The target is a DUF4359 domain-containing protein from Spirulinaceae, and the binder is a nanobody.

Target sequence: MSAPPVASESALGLTALLGGSLLSLGTSAIAPTAAHAYIARSEISLTRQGTETYTAMLRRAEAIARAAAQRSFDSDVLVSSVSITVVGQNSGAIAPVFRLDVNRNNWRRQPDPQQWSTYFPISKLLLGFE
Starting nanobody: QVQLQESGGGLVQAGGSLRLSCAASGTILIIIYMGWYRQAPGKERELVAGIFGDFFPNYADSVKSRFTISRDNAKNTVYLQMNSLKPEDTAVYYCAAHENSPDVPLYWGQGTQVTVSS

A model of the two together, with the target as the first chain:
Amino acid sequence: MSAPPVASESALGLTALLGGSLLSLGTSAIAPTAAHAYIARSEISLTRQGTETYTAMLRRAEAIARAAAQRSFDSDVLVSSVSITVVGQNSGAIAPVFRLDVNRNNWRRQPDPQQWSTYFPISKLLLGFE
Amino acid sequence: QVQLQESGGGLVQAGGSLRLSCAASGTILIIIYMGWYRQAPGKERELVAGIFGDFFPNYADSVKSRFTISRDNAKNTVYLQMNSLKPEDTAVYYCAAHENSPDVPLYWGQGTQVTVSS
């Protein structure tokens, strides 16, 4: 299953090698297509607490999504972007309230769900907050 | 400024199937939500199924395993495939749509009758 690194002093360009492998750590003999950056996709559900307003539920949802995005980026360097759908629930009704879509560079620059989320205002009505 | 036109209703025997369609026209704005609601005589209008974009369908519990909502974004058309129909599904079915603006109310179609005979 493994692909050995540079075999013999080969494709690394012959030039000043240290053990053929030259820091070939990453050199020619390796087929680097085995590990690919990817989008981490997830869904988070939360239920209205007590009589909280829709805005209060959104702020709580944003805090949860912020933590989830950060955990995804921190847990795997191959995660290039996250896509988190947050679904609200109230009295049996369910509807998405926002989806956070952000790449790693933008998240590092501004780790703020409000900046990178698409909101679904109709969900206030569908969830019965009126 | 959105007009909605439903089609596909009719009379069907219990256990049968129907497919409703709803086409939206008139607007330039992106319609983020489309859905189906129904109202039986003497009852309140209730959600049957809705879909956000092309990625998040949702259903009333009473129809979850029997109905499927889908959407053709290129045509701004939503479909409701209704299988294993029961007499209690008898109602006027209304299409609804919402633009991506919190100040705009839902747009509603005129409704199409679905009648399921036993």
């Amino acid at each position: 299953m493994s692909a050995p690194p540079v075999a013999s002093e080969s494709a690394l360009g012959l030039t000043a090698l240290l053990g053929g492998s030259l820091l070939s750590l990453g050199t020619s003999a390796i087929a680097p297509t085995a590990a690919h950056a990817y989008i981490a996709r997830s869904e988070i559900s939360l239920t209205r607490q007590g009589t909280e307003t829709y805005t209060a539920m959104l702020r709580r949802a944003e805090a949860i999504a912020r933590a989830a995005a950060q955990r995804s980026f921190d847990s795997d360097v191959l995660v290039s972007s996250v896509s988190i759908t947050v679904v609200g629930q109230n009295s049996g009704a369910i509807a998405p309230v926002f989806r956070l879509d952000v790449n790693r560079n933008n998240w590092r620059r501004q780790p703020d769900p409000q900046q990178w989320s698409t909101y679904f205002p109709i969900s206030k009505l569908l969830l019965g907050f009126e | 400024q959105v007009q909605l036109q439903e089609s596909g209703g009719g009379l069907v025997q219990a256990g049968g199937s129907l497919r409703l369609s709803c086409a939206a026209s008139g607007t330039i704005l992106i319609i983020i939500y489309m859905g189906w609601y129904r109202q039986a005589p003497g009852k309140e209008r209730e959600l049957v199924a809705g879909i956000f974009g092309d990625f998040f369908p949702n259903y009333a519990d009473s129809v979850k395993s029997r109905f499927t909502i889908s959407r053709d974004n290129a045509k701004n058309t939503v479909y409701l495939q209704m299988n294993s129909l029961k007499p209690e599904d008898t109602a006027v079915y209304y299409c609804a749509a919402h633009e991506n603006s919190p100040d705009v109310p839902l747009y509603w179609g005129q409704g199409t009758q679905v009648t399921v005979s036993s």

Everything here is computed, not measured: the structures are predictions, and each effect comes from comparing how a structure prediction model scored the interfaces. Residues are numbered straight along each chain, not by an antibody scheme.

The first variant combined Y33Q in CDR1, F52I and F56A in CDR2, and N100L in CDR3. Carrying these four, the nanobody was probably a weaker binder than the incumbent, which at this point was the starting design. No reliable pose was predicted for either version, so the contacts can't explain the result. The chemistry offers one hint: three of the four replacements removed an aromatic ring, which may have cost the binder greasy surface. The starting design remained the incumbent.

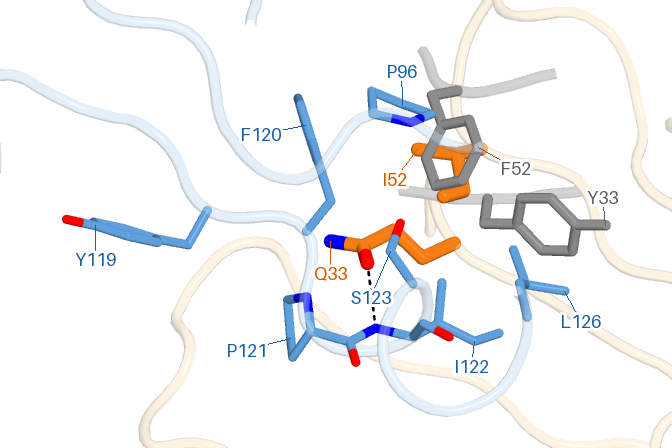
Close-up of Y33Q and F52I, with the old side chains in gray, the new ones in orange and target residues including Pro96, Phe120, Ile122 and Leu126 in blue. Only one of the repeated predictions is pictured each time, with dashes for its possible hydrogen bonds; the text goes by what most predictions agree on, which may be fewer bonds.

Next came I32V in CDR1 with F55L in CDR2. The target was predicted to associate less readily with this variant than with the incumbent. Both replacements kept the side chains nonpolar: valine is a slightly smaller isoleucine, while leucine gives up phenylalanine's flat ring. Loss of that ring may have mattered, but the two changes were made together and neither version had a dependable pose. Neither replacement was kept.

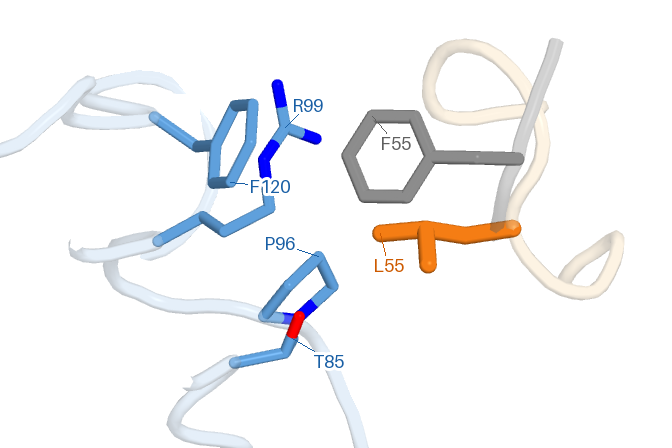
Close-up of F55L, with the target's Thr85, Pro96, Arg99 and Phe120.

The third variant modified the binder through Y33F in CDR1, F55Q in CDR2, and H98I and P102L in CDR3, and its predicted affinity for the target fell. Y33F only removes a hydroxyl group, whereas F55Q swaps an aromatic ring for a polar amide. H98I and P102L both put a flexible, greasy chain in CDR3. With no trustworthy pose before or after, the contacts leave the loss unexplained, and it can't be assigned to any one of the four. The incumbent was unchanged.

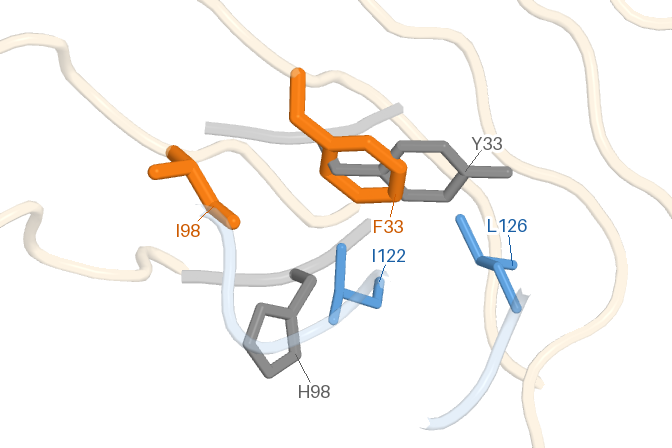
Close-up of Y33F and H98I, with the target's Ile122 and Leu126.

Two neighbors in CDR2 changed next, as F52R/F55Y. Carrying them, the nanobody was probably a weaker binder than the incumbent. F52R was the drastic half, replacing a nonpolar ring with a long, positively charged chain; F55Y kept the ring and added a hydroxyl. The charge is the likelier culprit, though only as an inference, since the pair was never split and the contacts on both sides were unresolved. The starting design carried on.

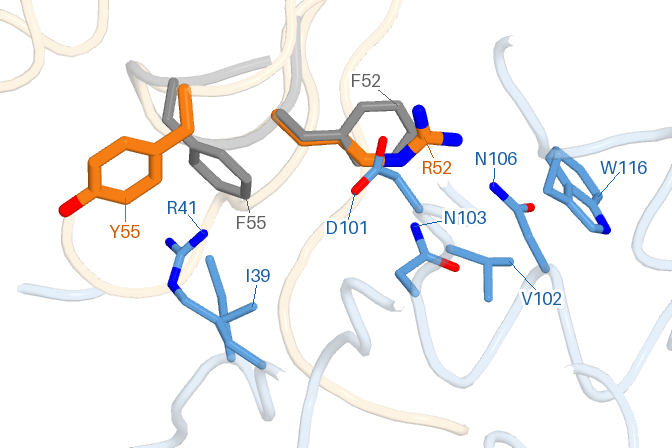
Close-up of F52R and F55Y, with the old binder laid onto the new pose and target residues including Ile39, Arg41, Asp101 and Trp116.

Y33D then tested a CDR1 position by itself. The target was expected to associate less readily with the Asp33 variant than with the incumbent. As a single replacement, it can be held responsible for the drop. It exchanged a large aromatic side chain for a small, negatively charged one, and losing the ring, gaining the charge, or both could be to blame. No confident pose was available to show what either residue touched. Tyr33 stayed.

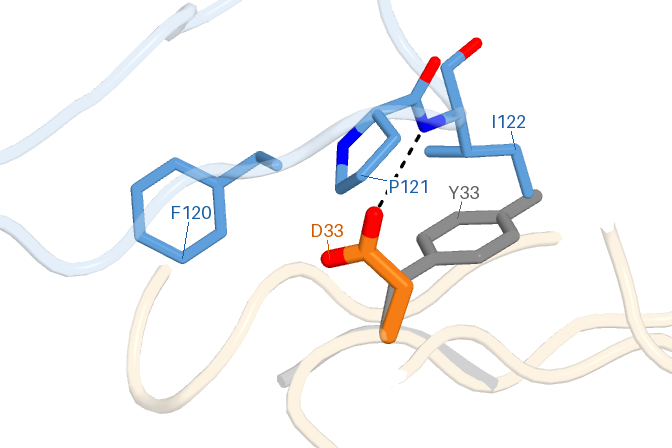
Close-up of Y33D, with the old binder laid onto the new pose and the target's Phe120, Pro121 and Ile122.

Another single replacement followed, F55T in CDR2. The binder was modified through this change alone, and its predicted affinity for the target fell. Threonine is smaller than phenylalanine, partly polar and has no ring, so the result suggests that position 55 benefits from aromatic bulk. Again, the predicted poses were too uncertain to say which target residues were involved. Phe55 was retained.

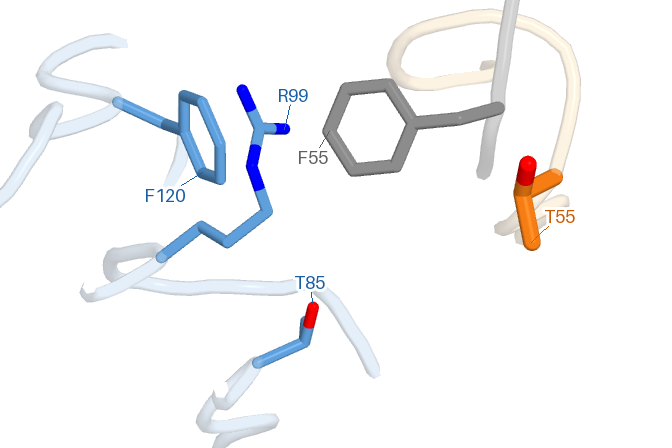
Close-up of F55T, with the target's Thr85, Arg99 and Phe120.

Y33R in CDR1 was then paired with F56A in CDR2. With both in place, the nanobody was probably a weaker binder than the incumbent. One replacement turned an aromatic residue into a positively charged one, and the other cut a ring back to a single methyl group. Less aromatic surface is a plausible reason, but the pair can't be separated, and no contacts could be assigned with confidence. The incumbent stood.

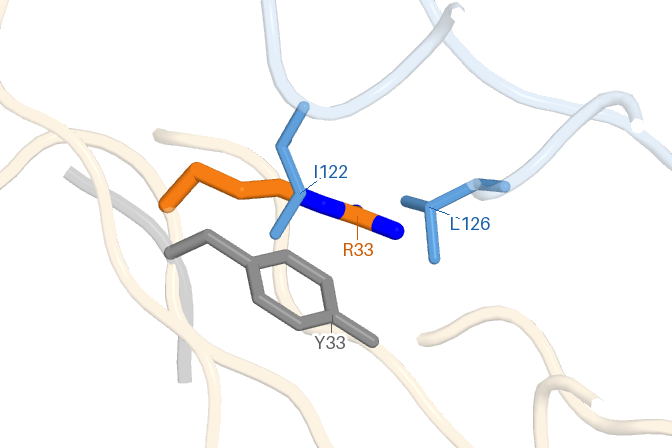
Close-up of Y33R, with the target's Ile122 and Leu126.

The next variant joined G53L in CDR2 to P105R in CDR3. The target was predicted to associate far more readily with it than with the incumbent, and a confident pose appeared where there had been none. The new side chains explain little of this directly. Leu53 made no steady contact with the target, and Arg105 only brushed the target's Ile122 and Leu125. How the two helped, and in what proportion, is therefore open. Both replacements were carried forward in the new incumbent.

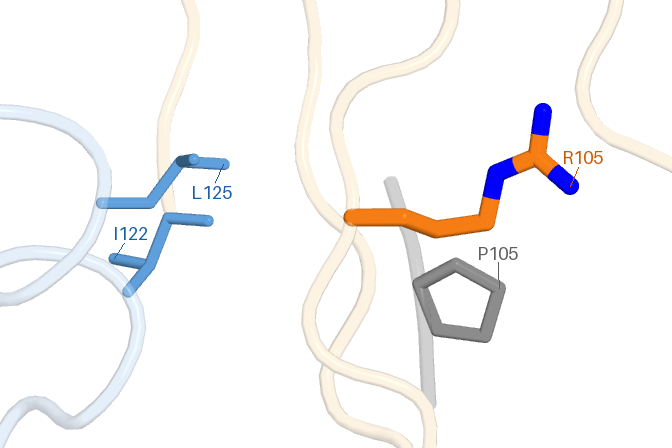
Close-up of P105R, with the target's Ile122 and Leu125.

With a pose to work from, the following variant changed four positions: F52Y, F55D and F56Y in CDR2, and V104P in CDR3. Its predicted affinity for the target fell sharply, and the confident pose was lost. In the incumbent, Phe52 had packed against the target's Pro96, Phe120, Ile122 and Leu126, Phe55 against Pro96 and Phe120, Phe56 against Val87, Ile94, Ala95 and Pro96, and Val104 against Pro121 and Ile122. Adding polar groups, and with Asp55 a charge, to such nonpolar surroundings probably hurt, though the share of each replacement is unknown. None was kept.

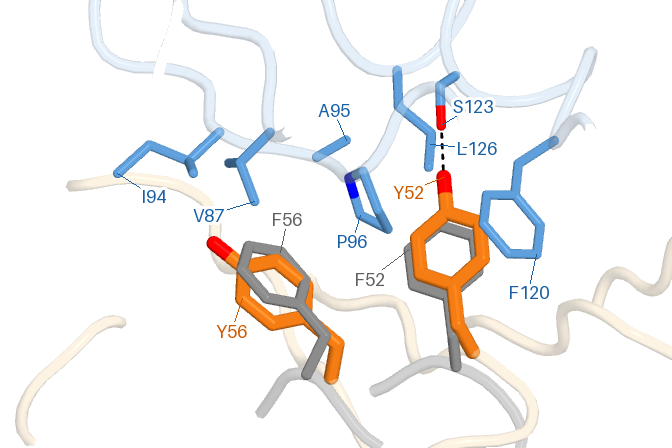
Close-up of F52Y and F56Y, with target residues including Val87, Ile94, Pro96, Phe120 and Leu126.

I28T and I30P in CDR1 were then combined with F56W in CDR2 and V104I in CDR3. Carrying all four, the nanobody was probably a stronger binder than the incumbent. Positions 28 and 30 had no steady target contact before or after. Trp56 kept Phe56's packing on the target's Val87, Ile94, Ala95 and Pro96 and gained a hydrogen bond to Glu43, while Ile104 held Val104's place on Pro121 and Ile122. In exchange, Phe55 gave up Pro96 and Asn58 gave up Ile94. The larger tryptophan, greasy yet able to hydrogen bond, is a reasonable explanation, but not an isolated one. All four replacements entered the incumbent.

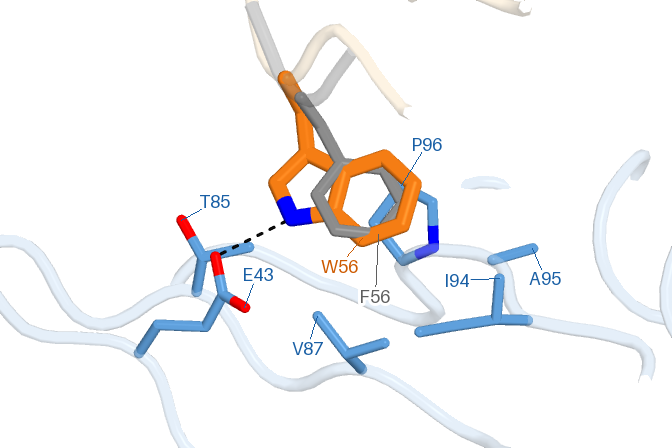
Close-up of F56W, with target residues including Glu43, Val87, Ile94, Ala95 and Pro96.

F55T returned on this new background, now with H98N in CDR3. The target was predicted to associate less readily with this variant than with the incumbent. Phe55 had packed on the target's Phe120; Thr55 merely grazed Arg99. Asn98 still packed on Ile122, as His98 had, and Phe52 picked up Ala95. The lost ring-to-ring packing at position 55 is the most visible cost, in line with F55T's earlier result alone. The incumbent kept Phe55 and His98.

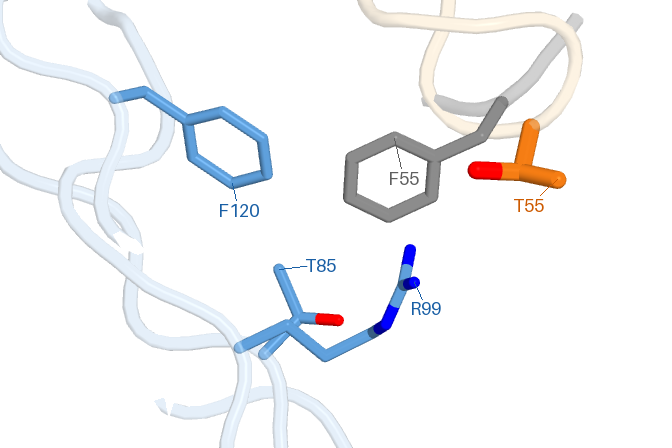
Close-up of F55T, here made alongside H98N, with the target's Thr85, Arg99 and Phe120.

The same F55T was then matched with H98R. The binder's predicted affinity for the target dropped steeply, and no reliable pose survived. The incumbent's contacts at stake were Phe55 on the target's Phe120 and His98 on Ile122. This variant differed from the previous one only at position 98, so arginine looks a poorer choice there than asparagine, perhaps because a long, charged chain suits nonpolar Ile122 badly. Both replacements were dropped.

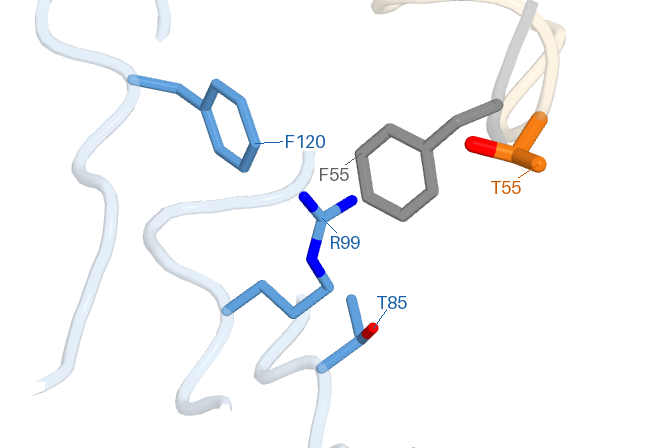
Close-up of F55T, here made alongside H98R, with the target's Thr85, Arg99 and Phe120.

Y33M in CDR1 and F52W in CDR2 came next. Together they made the nanobody, in all probability, a far weaker binder than the incumbent. Tyr33 had packed on the target's Leu126, and Phe52 on Pro96, Phe120, Ile122 and Leu126; afterward no confident pose remained. Methionine and tryptophan are both large and largely nonpolar, so a simple loss of greasiness doesn't account for the result, and the contacts don't show what went wrong. Tyr33 and Phe52 stayed.

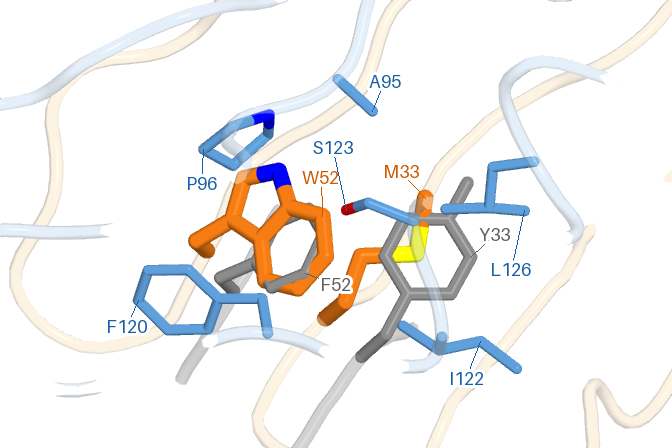
Close-up of Y33M and F52W, with target residues including Pro96, Phe120, Ile122 and Leu126.

A lone replacement in CDR1, I32T, followed. The target was predicted to associate more readily with the Thr32 variant than with the incumbent. Ile32 had touched the target's Phe120 only lightly, and Thr32 made similarly light contact with Tyr119, Phe120 and Pro121. Around it, Tyr33 gained Ile122 and Leu53 gained Phe120, while Phe52 lost Ile122 and Leu106 lost Leu125 and Leu126. A smaller, more polar side chain may simply suit this lightly buried spot. Thr32 joined the incumbent.

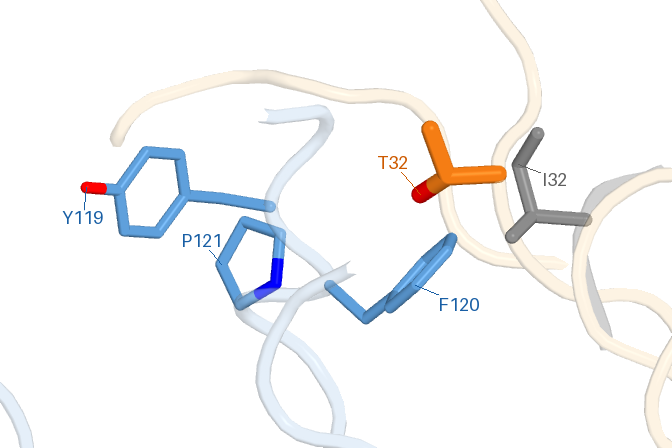
Close-up of I32T, with the target's Tyr119, Phe120 and Pro121.

Another variant put isoleucine back with T32I, and added L53V in CDR2 and H98F and N100D in CDR3. Its predicted affinity for the target fell heavily, and the confident pose disappeared. Before the change, Thr32 lightly touched the target's Tyr119, Phe120 and Pro121, Leu53 packed on Phe120, His98 packed on Ile122, and Asn100 brushed Pro121. Asp100's negative charge beside a nonpolar proline could have contributed, but four changes at once leave the cause unsettled. The incumbent was left as it was.

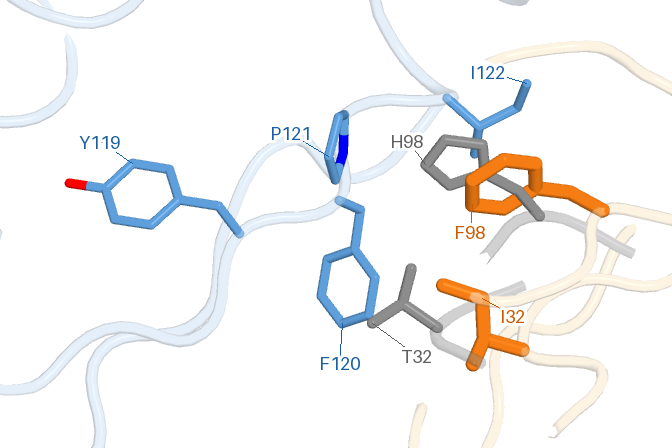
Close-up of T32I and H98F, with the target's Tyr119, Phe120, Pro121 and Ile122.

That left the Thr32 variant as the best design overall. It carries I28T, I30P, I32T, G53L, F56W, V104I and P105R, and is predicted, with a confident interface, to bind far better than the starting nanobody.

Final nanobody: QVQLQESGGGLVQAGGSLRLSCAASGTTLPITYMGWYRQAPGKERELVAGIFLDFWPNYADSVKSRFTISRDNAKNTVYLQMNSLKPEDTAVYYCAAHENSPDIRLYWGQGTQVTVSS

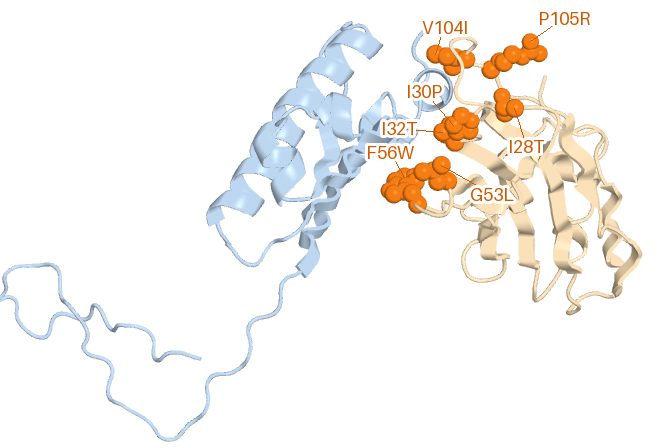
The whole final complex, with the target in pale blue, the binder in pale orange and the side chains that differ from the start as orange spheres.

What the predictions favor for this target is a mostly nonpolar binding surface built around aromatic side chains. Tyr33 rests on the target's Ile122 and Leu126, and Phe52 on Pro96, Phe120 and Leu126. Every replacement tried at either position came out worse, though only Y33D was tested alone. Phe55, which meets Thr85, Arg99 and Phe120, also seems to need its ring: F55T alone was predicted to weaken binding.

Position 56 favors a large aromatic that can also hydrogen bond, as Trp56 does with Glu43. Position 104 favors a branched, greasy side chain against Pro121 and Ile122. Both lessons rest on combined changes, as does the case for Leu53 on Phe120. His98, on Ile122, outlasted every alternative, but always in company with other changes. At position 32, small and polar Thr32 has firmer support, having been tested alone.

The things to avoid are charges at positions 33, 52, 55 and 98, where each one tried fared worse, and the loss of aromatic rings at 33 and 55. Charge isn't barred everywhere, since Arg105 arrived with the largest predicted gain, for reasons the contacts don't reveal.